A helical minibinder against an actinomycete pyridoxamine 5'-phosphate oxidase putative domain protein

The binder covered a surface made mostly of β-strands on the target, a pyridoxamine 5'-phosphate oxidase putative domain-containing protein from Actinomycetes. Valines and threonines lined this surface, along with a short loop and a few charged side chains. All structures and binding outcomes described here were computed, and none was measured.

Target sequence: MLQNDGFRALDRQLCLRLLARVPVGRVVYTKQALPAVLPVNFCLDADSSVLLRTSAGSDLVRAIDGAVVAFEADEFDAATRSGWSVVVTGRASLLTDADAHAPCPAGGPDSWMPVRDDVLVRIDSEVVTGRELRGA

Starting binder, 63 residues: SEIARARRDFDEEERKFFALRASGKASVEELNRQKQKALDAGLELAKKDPGFTDYFVDFAKHN

The two are predicted to dock like this:
């Protein structure tokens, strides 16, 4: 098992629970043949996919429909020098208005439902990997 | 096998992407298309081969 190298790899279920604890992550996508990183507010939907909102006119929207992207979130405690990092890698798709109903639970990450010129992006949780730092 | 086929598919598309980028002559559209082919193939391999997952995630984040 990869966990035996002195480092704790996190299973999928724990990774998804950890993602639900933070409101912000980063999308890594292709922009003009280069990696681009964009901080986003996000939540998980009922299928444990990543949901985020962005402007309809953004470079992100133009770049990512149908593309494979990465999404990373983390939480670190400076006092204990411990925490976790989770990466979701999967296919991104743009959601239509018919798909854009209240997908995020109350009290979770900020999930402003559509302002009329915003779009929802869904990143399928196809590959989920996570790492835990010592002391966590 | 399915894993061996998926590995050959990814290796081919990755090689094409890096060669195209190194040429200095590809358009942005050509590079994006070839990168997506590599990402598509890499995702399929990562689903089948847990040992490849860390490489694929790193590839997706940095290229």
């Amino acid at each position: 098992m990869l966990q035996n190298d002195g480092f704790r790899a996190l299973d999928r279920q724990l990774c998804l629970r950890l993602l639900a604890r933070v409101p912000v992550g980063r999308v890594v996508y292709t922009k003009q043949a280069l990696p681009a990183v964009l901080p986003v507010n996000f939540c998980l939907d009922a299928d444990s996919s990543v949901l985020l909102r962005t402007s309809a006119g953004s470079d992100l929207v133009r770049a990512i429909d149908g593309a494979v992207v990465a999404f990373e979130a983390d939480e670190f405690d400076a006092a204990t020098r411990s925490g976790w990092s989770v990466v979701v890698t999967g296919r991104a798709s743009l959601l239509t208005d018919a798909d854009a109903h209240a997908p995020c639970p109350a009290g979770g990450p900020d999930s402003w439902m559509p302002v009329r010129d915003d779009v929802l992006v869904r990143i399928d949780s196809e590959v989920v990997t996570g790492r835990e730092l010592r002391g966590a | 096998s399915e894993i061996a086929r998926a590995r050959r598919d990814f290796d081919e598309e990755e090689r094409k992407f890096f060669a195209l980028r190194a040429s200095g002559k590809a358009s942005v559209e050509e590079l994006n298309r070839q990168k997506q082919k590599a990402l598509d193939a890499g995702l399929e391999l990562a689903k089948k081969d847990p040992g490849f997952t860390d490489y694929f995630v790193d590839f997706a984040k940095h290229n």

At the start, the binder's second helix ran from target Q32 and A33, past T30 and V68, to R91 and E126. Its third helix rested on target V87, T89 and V127. Each variant was built on the running best, initially this design, and compared with it. All swaps refer to the binder.

1. V28T/K35R/Q36N weakened predicted binding. In the second helix, binder V28 had rested against target Q32, K35 had hydrogen-bonded to target T30, and Q36 had reached the backbone of target V68. The variant could not be placed reliably. Though conservative, the swaps altered polarity or reach at all three positions, which may have upset these contacts.

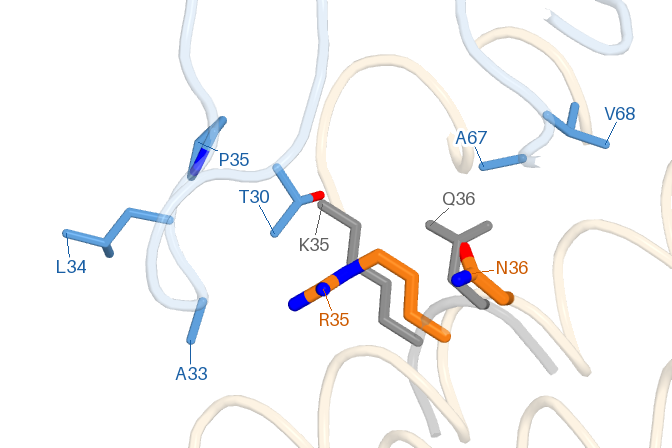
K35R and Q36N are shown near target T30, A67 and V68, with old side chains in gray, new ones in orange and target residues in blue. Each close-up shows one of several predicted models, with close polar atoms joined by dashes; the discussion ignores those that don't recur across predictions.

2. With T53Y alone, predicted affinity decreased. Binder T53, in the third helix, had lain against target V127, and the tyrosine left the binding mode uncertain. An aromatic ring was probably too bulky for a place that suited a small, branched side chain.

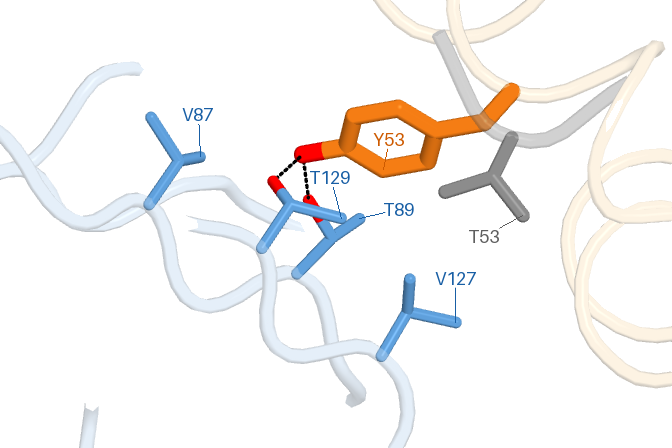
T53Y is shown with target V87, T89, V127 and T129.

3. L39F/L43V/A46V/V57L ranked worse. Binder L39 had contacted target V68, L43 had met E126, A46 had grazed V127, and V57 had sat on V87. No dependable complex emerged. All four positions stayed hydrophobic, suggesting that shape also mattered, but no single swap could be blamed.

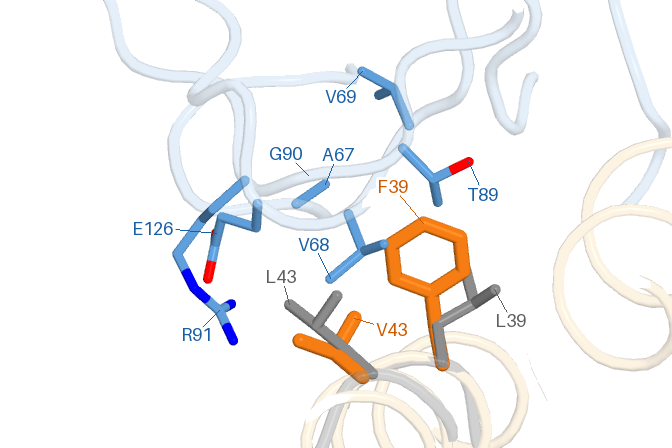
L43V and L39F are overlaid on the earlier design's pose, beside target V68, T89 and E126.

4. For A22R/N32H/A38V/A60I, computed binding went up. Binder A60, late in the third helix, had only brushed target V28 and T89. I60 lay against target V68 and V69, and its backbone hydrogen-bonded to T30. Positions 22 and 38 had no lasting target contact before or after, and H32 lost the bond that N32 had made to the target A33 backbone.

The binder shifted, bringing its L43 onto target T89 and its A46 and K47 onto V127, while its V28, L31 and K35 gave up contacts around the target loop. Better filling of a hydrophobic patch by isoleucine was a plausible cause, though it was not tested alone. All four swaps were carried forward.

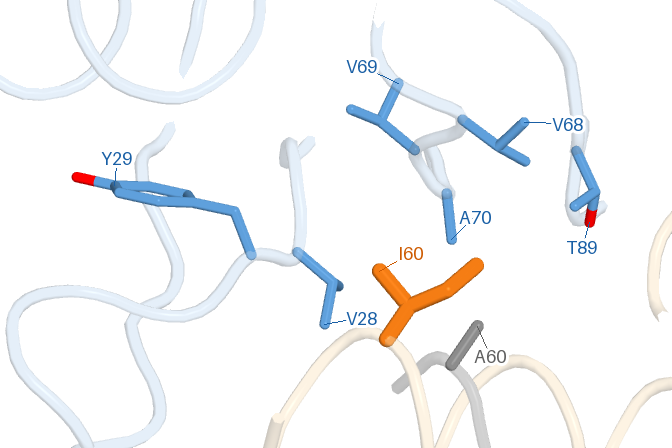
A60I is shown among target V28, V68, V69, A70 and T89.

5. Predicted affinity decreased sharply with Q36I/L39K/D54L/I60V. Binder L39 and I60 had both covered target V68, whereas Q36 had been marginal and D54 had made no regular contact. The model found no convincing placement. A charge at 39 and a shorter side chain at 60 may have left that hydrophobic spot poorly covered.

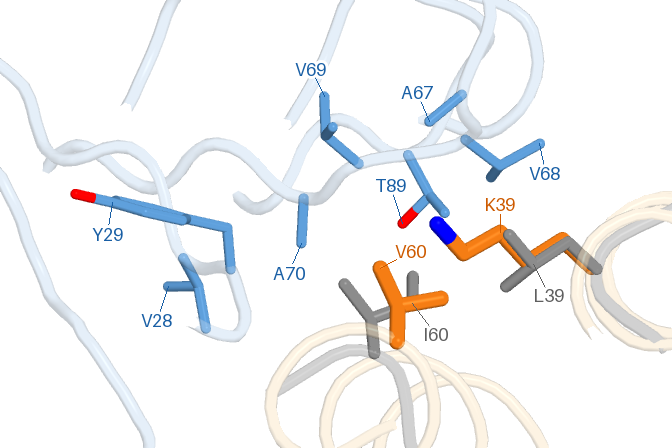
I60V and L39K are overlaid on the earlier design's pose, near target V68, V69 and A70.

6. L39V/P50Y/I60V/N63T ranked far worse. Binder P50 had skimmed target T129, and the backbone of the terminal N63 had bonded to target T30. L39 and I60, both in contact with target V68, each lost a carbon, and the complex became uncertain. Reduced hydrophobic reach was one possible explanation.

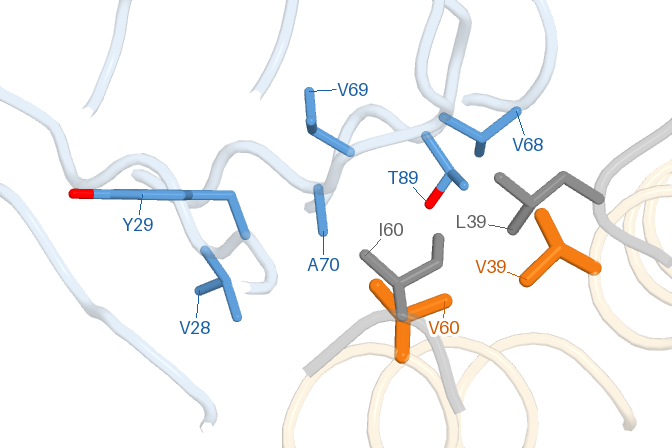
I60V and L39V are shown with target V28, V68, V69 and T89.

7. The single swap D40I lowered computed binding. Binder D40, in the second helix, had formed a salt bridge with target R91. Isoleucine cannot pair with arginine in this way, and the variant had no reliable binding mode. The charge pair therefore seemed to help position the helix.

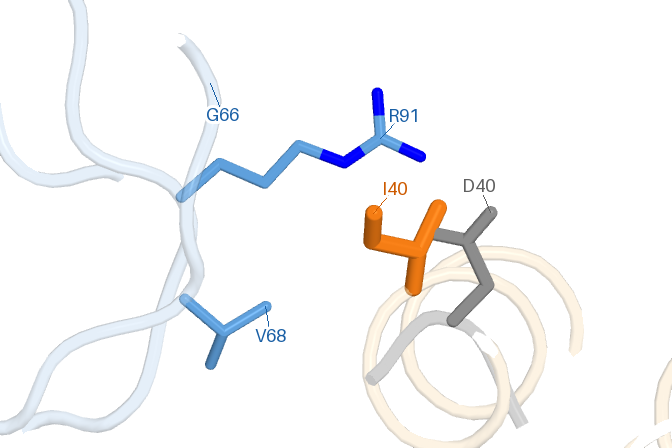
D40I is shown beside target G66, V68 and R91.

8. Q36Y/D40E/F56L gave weaker predicted binding. Binder Q36 had been loosely near target G66, A67 and R91, D40 had paired with R91, and F56 had covered target V68 and T89. The new interface could not be determined. Glutamate kept the negative charge at 40, so either its extra length or the accompanying swaps may have been costly.

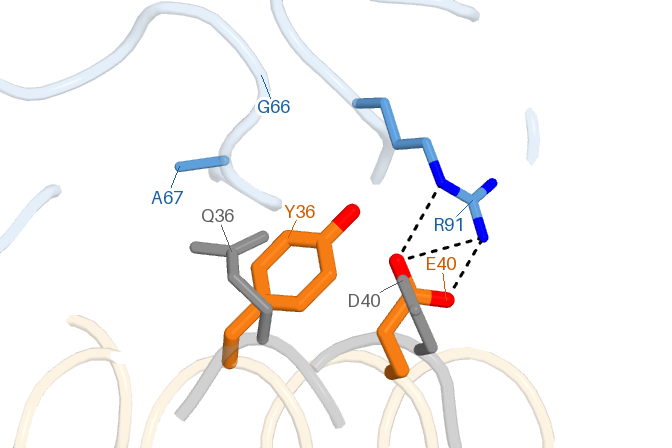
Q36Y and D40E are shown near target G66, A67 and R91.

9. Q36M/L43Y/F56Y left predicted affinity about the same. Binder L43 and F56 had shared target V68 and T89, but the variant bound in a different pose. Y43 met target R8, L10 and L14 and hydrogen-bonded to the D11 backbone. Y56 bonded to target E132, and M36, formerly a peripheral glutamine, lay against target R134. The tie thus said little about how these residues would suit the original site, and the swaps were not kept.

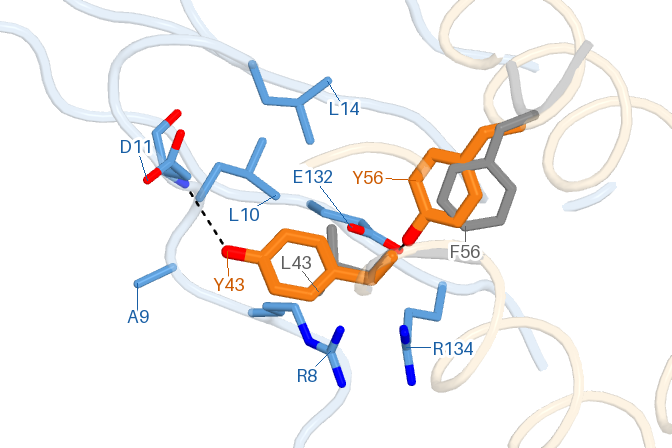
L43Y and F56Y are shown near target R8, L10, D11, L14 and E132, with the old binder laid onto the new pose.

10. Computed binding went down with K35W/L43F/T53R/K61L. Binder W35 hydrogen-bonded to target T30, which K35 had no longer reached. F43 kept target V68 and T89 and exchanged E126 for G90 and V127, while R53 added V127 to its T129 contact. L61 kept target V28 but lost P35 and a backbone bond to T30. As the binder shifted, its L39 left target V68 and its K47 lost the salt bridge to E126, losses that may have outweighed the gains.

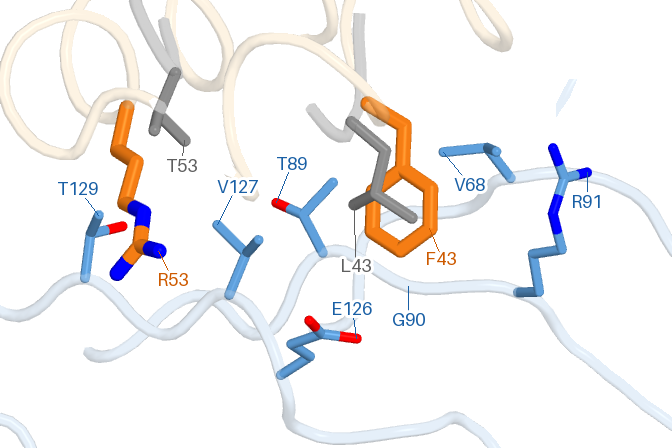
L43F and T53R are shown with target V68, T89, E126, V127 and T129.

11. Q36R/L43Y/P50R/I60L made predicted binding much weaker. Binder L43 had lain across target V68, T89 and E126, and I60 against V68 and V69, while Q36 and P50 had been at the margins. No trustworthy complex was obtained. Reshaping both hydrophobic residues may have spoiled the fit, and R36 could also have been repelled by target R91.

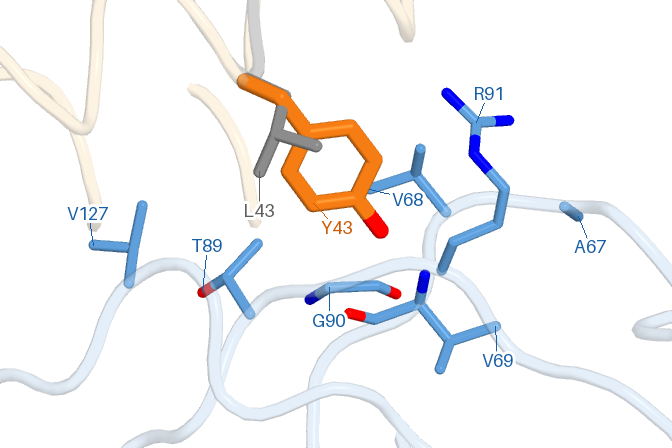
L43Y is overlaid on the earlier design's pose, beside target V68, T89, G90 and V127.

12. H62Y ranked about level with the running best. Near the binder's C-terminus, H62 had leaned on target P35 and made a backbone hydrogen bond to T30. Y62 kept the proline contact without that bond. Either ring seemed adequate at this edge, and histidine was retained.

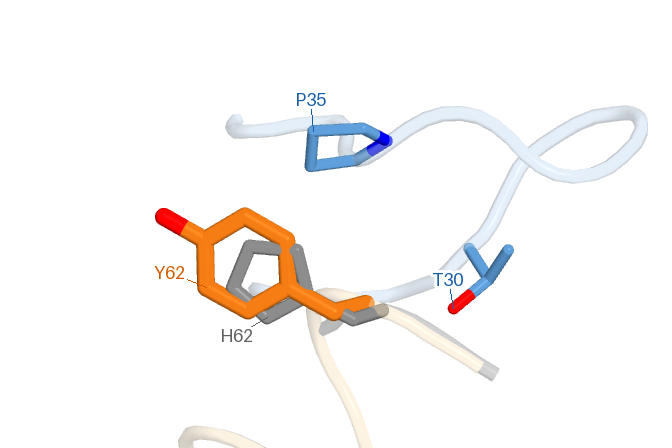
H62Y is shown next to target T30 and P35.

13. L43W/K47V/T53H brought a large decrease in predicted affinity. Binder L43 had contacted target V68, T89 and E126, K47 had formed a salt bridge with E126, and T53 had rested on T129. The variant's position was unresolved. Valine removed the charge pair, and the two new rings may have crowded the target's strands.

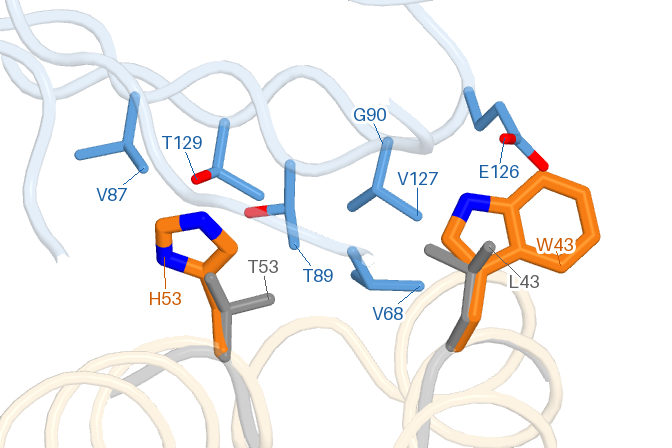
L43W and T53H are overlaid on the earlier design's pose, near target V68, T89, E126 and T129.

14. With F56M, predicted affinity increased. Binder F56 had spanned target V68 and T89, whereas M56 contacted only T89. The binder shifted so that its V28 regained target Q32, and its H32 met target T30 and hydrogen-bonded to the A33 backbone. In exchange, binder V57 lost its hold on target A70, and I60 lost V68 and its backbone bond to T30. The flexible methionine may have let the second helix settle against the target loop. This variant became the running best.

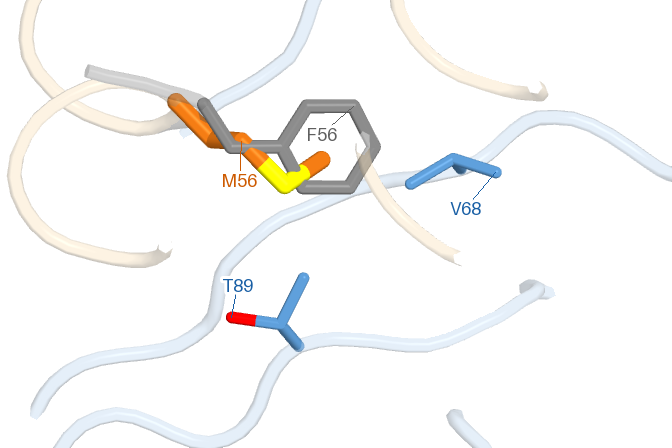
F56M is shown against target V68 and T89.

15. F18K/M56F/V57L ranked far better. Binder V57 had only grazed target A70 and V87, whereas the longer L57 sat firmly on V87. The restored F56 contacted target T89, as methionine had, and position 18 in the first helix stayed clear of the target. Binder I60 moved from target Y29 to A70, and T53 exchanged its V127 contact and T129 hydrogen bond for a close fit against T129.

Leucine's reach was a plausible contributor, but it was not isolated, and V57L had also been part of the lower-ranked variant 3. The result further suggested that the benefit of methionine at 56 depended on context. All three swaps were carried forward.

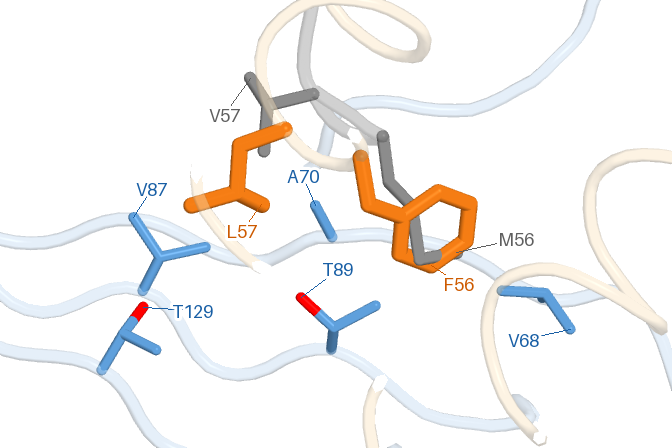
M56F and V57L are shown with target V68, A70, V87 and T89.

16. Computed binding fell steeply for V28L/L39I/L43V/K61Y. Binder V28 had contacted target Q32, L39 had covered V68, L43 had spanned V68, T89, G90 and E126, and K61 had just reached P35. The model could not settle on a complex. Isoleucine and valine branch nearer the backbone than leucine and favor helices less, which may have harmed the fit at 39 and 43.

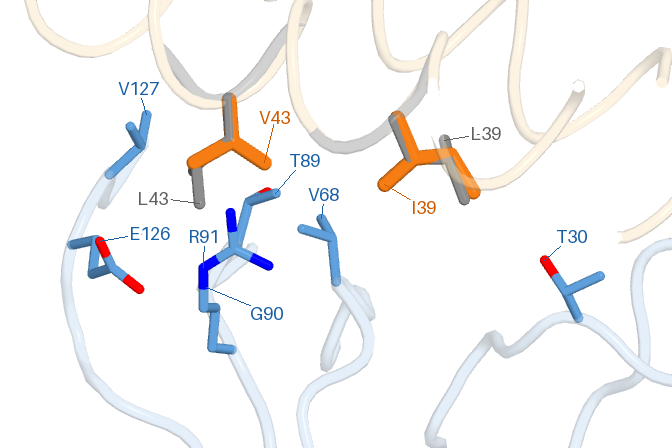
L43V and L39I are overlaid on the earlier design's pose, near target V68, T89, G90 and E126.

17. Predicted binding was weaker with H32Q/L57V/I60L/N63H. Binder Q32 kept the hydrogen bond to the target A33 backbone but lost histidine's contact with T30. V57 still met target V87, and position 63 remained peripheral. Where I60 had fitted against target V28 and A70, L60 only brushed these and their neighbors. The looser fit at 32 and 60 may explain the decline, which came despite binder T53 gaining target V127 and F56 gaining V68.

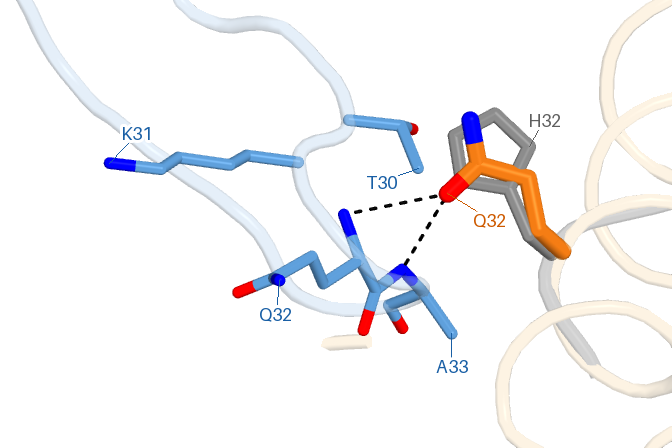
H32Q is shown beside target T30, K31, Q32 and A33.

18. Q36W/K47Y/T53M ranked much worse. Binder Q36 had lightly contacted target T30, A63 and A67, K47 had paired with E126, and T53 had lain on T129. No credible placement remained. As in variant 13, loss of the salt bridge coincided with a larger residue at 53, so the two effects could not be separated from each other, or here from the added tryptophan.

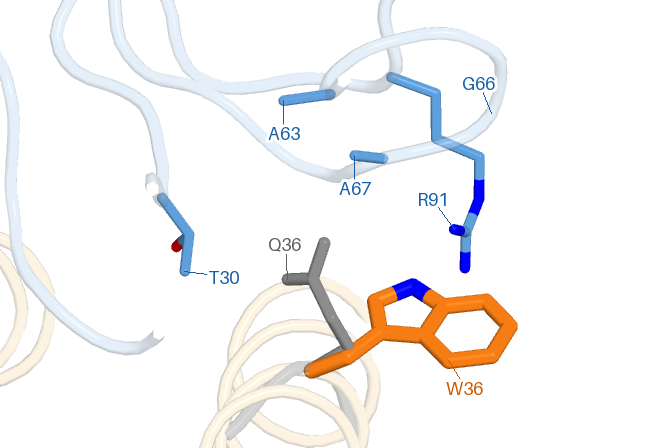
Q36W is overlaid on the earlier design's pose, near target T30, A63, A67 and R91.

19. For L39Q/F56L/K61L, predicted affinity decreased greatly. Binder Q39 kept leucine's contact with target V68 and added a hydrogen bond to its backbone. L56 scarcely reached target T89, which F56 had covered, and position 61 moved from the edge of target P35 onto V28. The binder shifted, and its I60 regained target V68 and the backbone bond to T30, but its V28 and H32 lost their hold on target Q32, T30 and A33. The new hydrogen bonds apparently did not compensate for the losses at the loop and at T89.

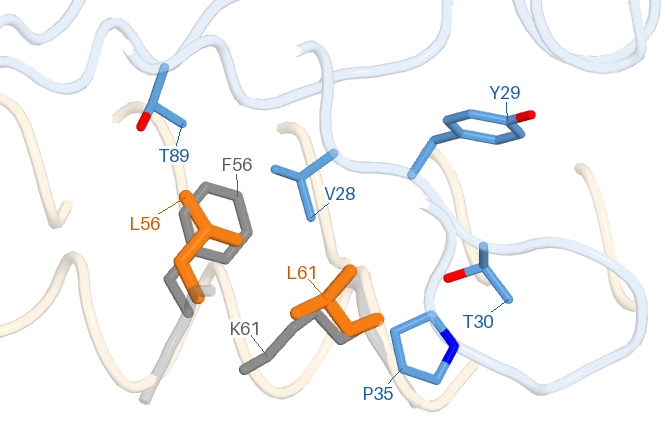
K61L and F56L are shown near target V28, T30, P35 and T89, with the old binder laid onto the new pose.

Variant 15 was the best design overall. It ranked far better than the start, had a confidently modelled interface, and differed from the start by F18K/A22R/N32H/A38V/V57L/A60I.

Final binder: SEIARARRDFDEEERKFKALRRSGKASVEELHRQKQKVLDAGLELAKKDPGFTDYFLDFIKHN

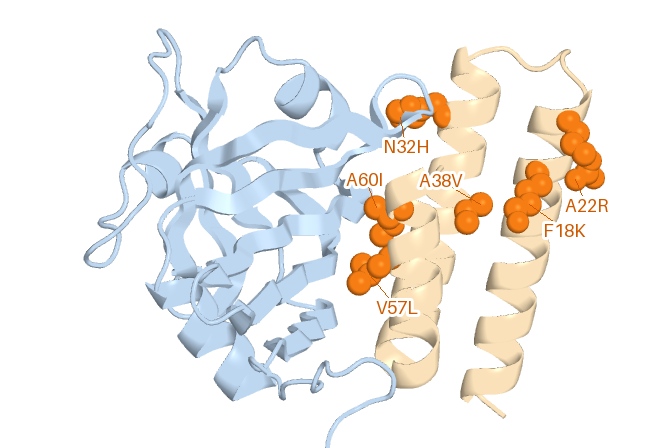
The whole final complex is shown with the target in pale blue, the binder in pale orange and the side chains that differ from the start as orange spheres.

The predictions favored closely fitted hydrophobic side chains over the target's strands. These were leucine at binder 39 against target V68, leucine at 43 across V68, T89 and G90, phenylalanine or, in one context, methionine at 56 on T89, leucine at 57 on V87, and isoleucine at 60 against V28 and A70. Salt bridges accompanied this core, from binder D40 to target R91 and from binder K47 to target E126. The small binder T53 suited target T129. At the loop end, binder V28 rested on target Q32, H32 bonded to the A33 backbone, and K35 bonded to T30.

The predictions disfavored a large residue at binder 53, loss of the charge at 40 or 47, and leucine at 56. No variant that replaced L39, L43 or I60 ranked better, even with a similar side chain, and replacing Q36 brought no gain. Most of these preferences came from combined swaps, with only the penalties for T53Y and D40I seen in isolation. Added bulk or an extra hydrogen bond did not improve computed binding when the binder shifted away from its contacts at the loop or at target E126.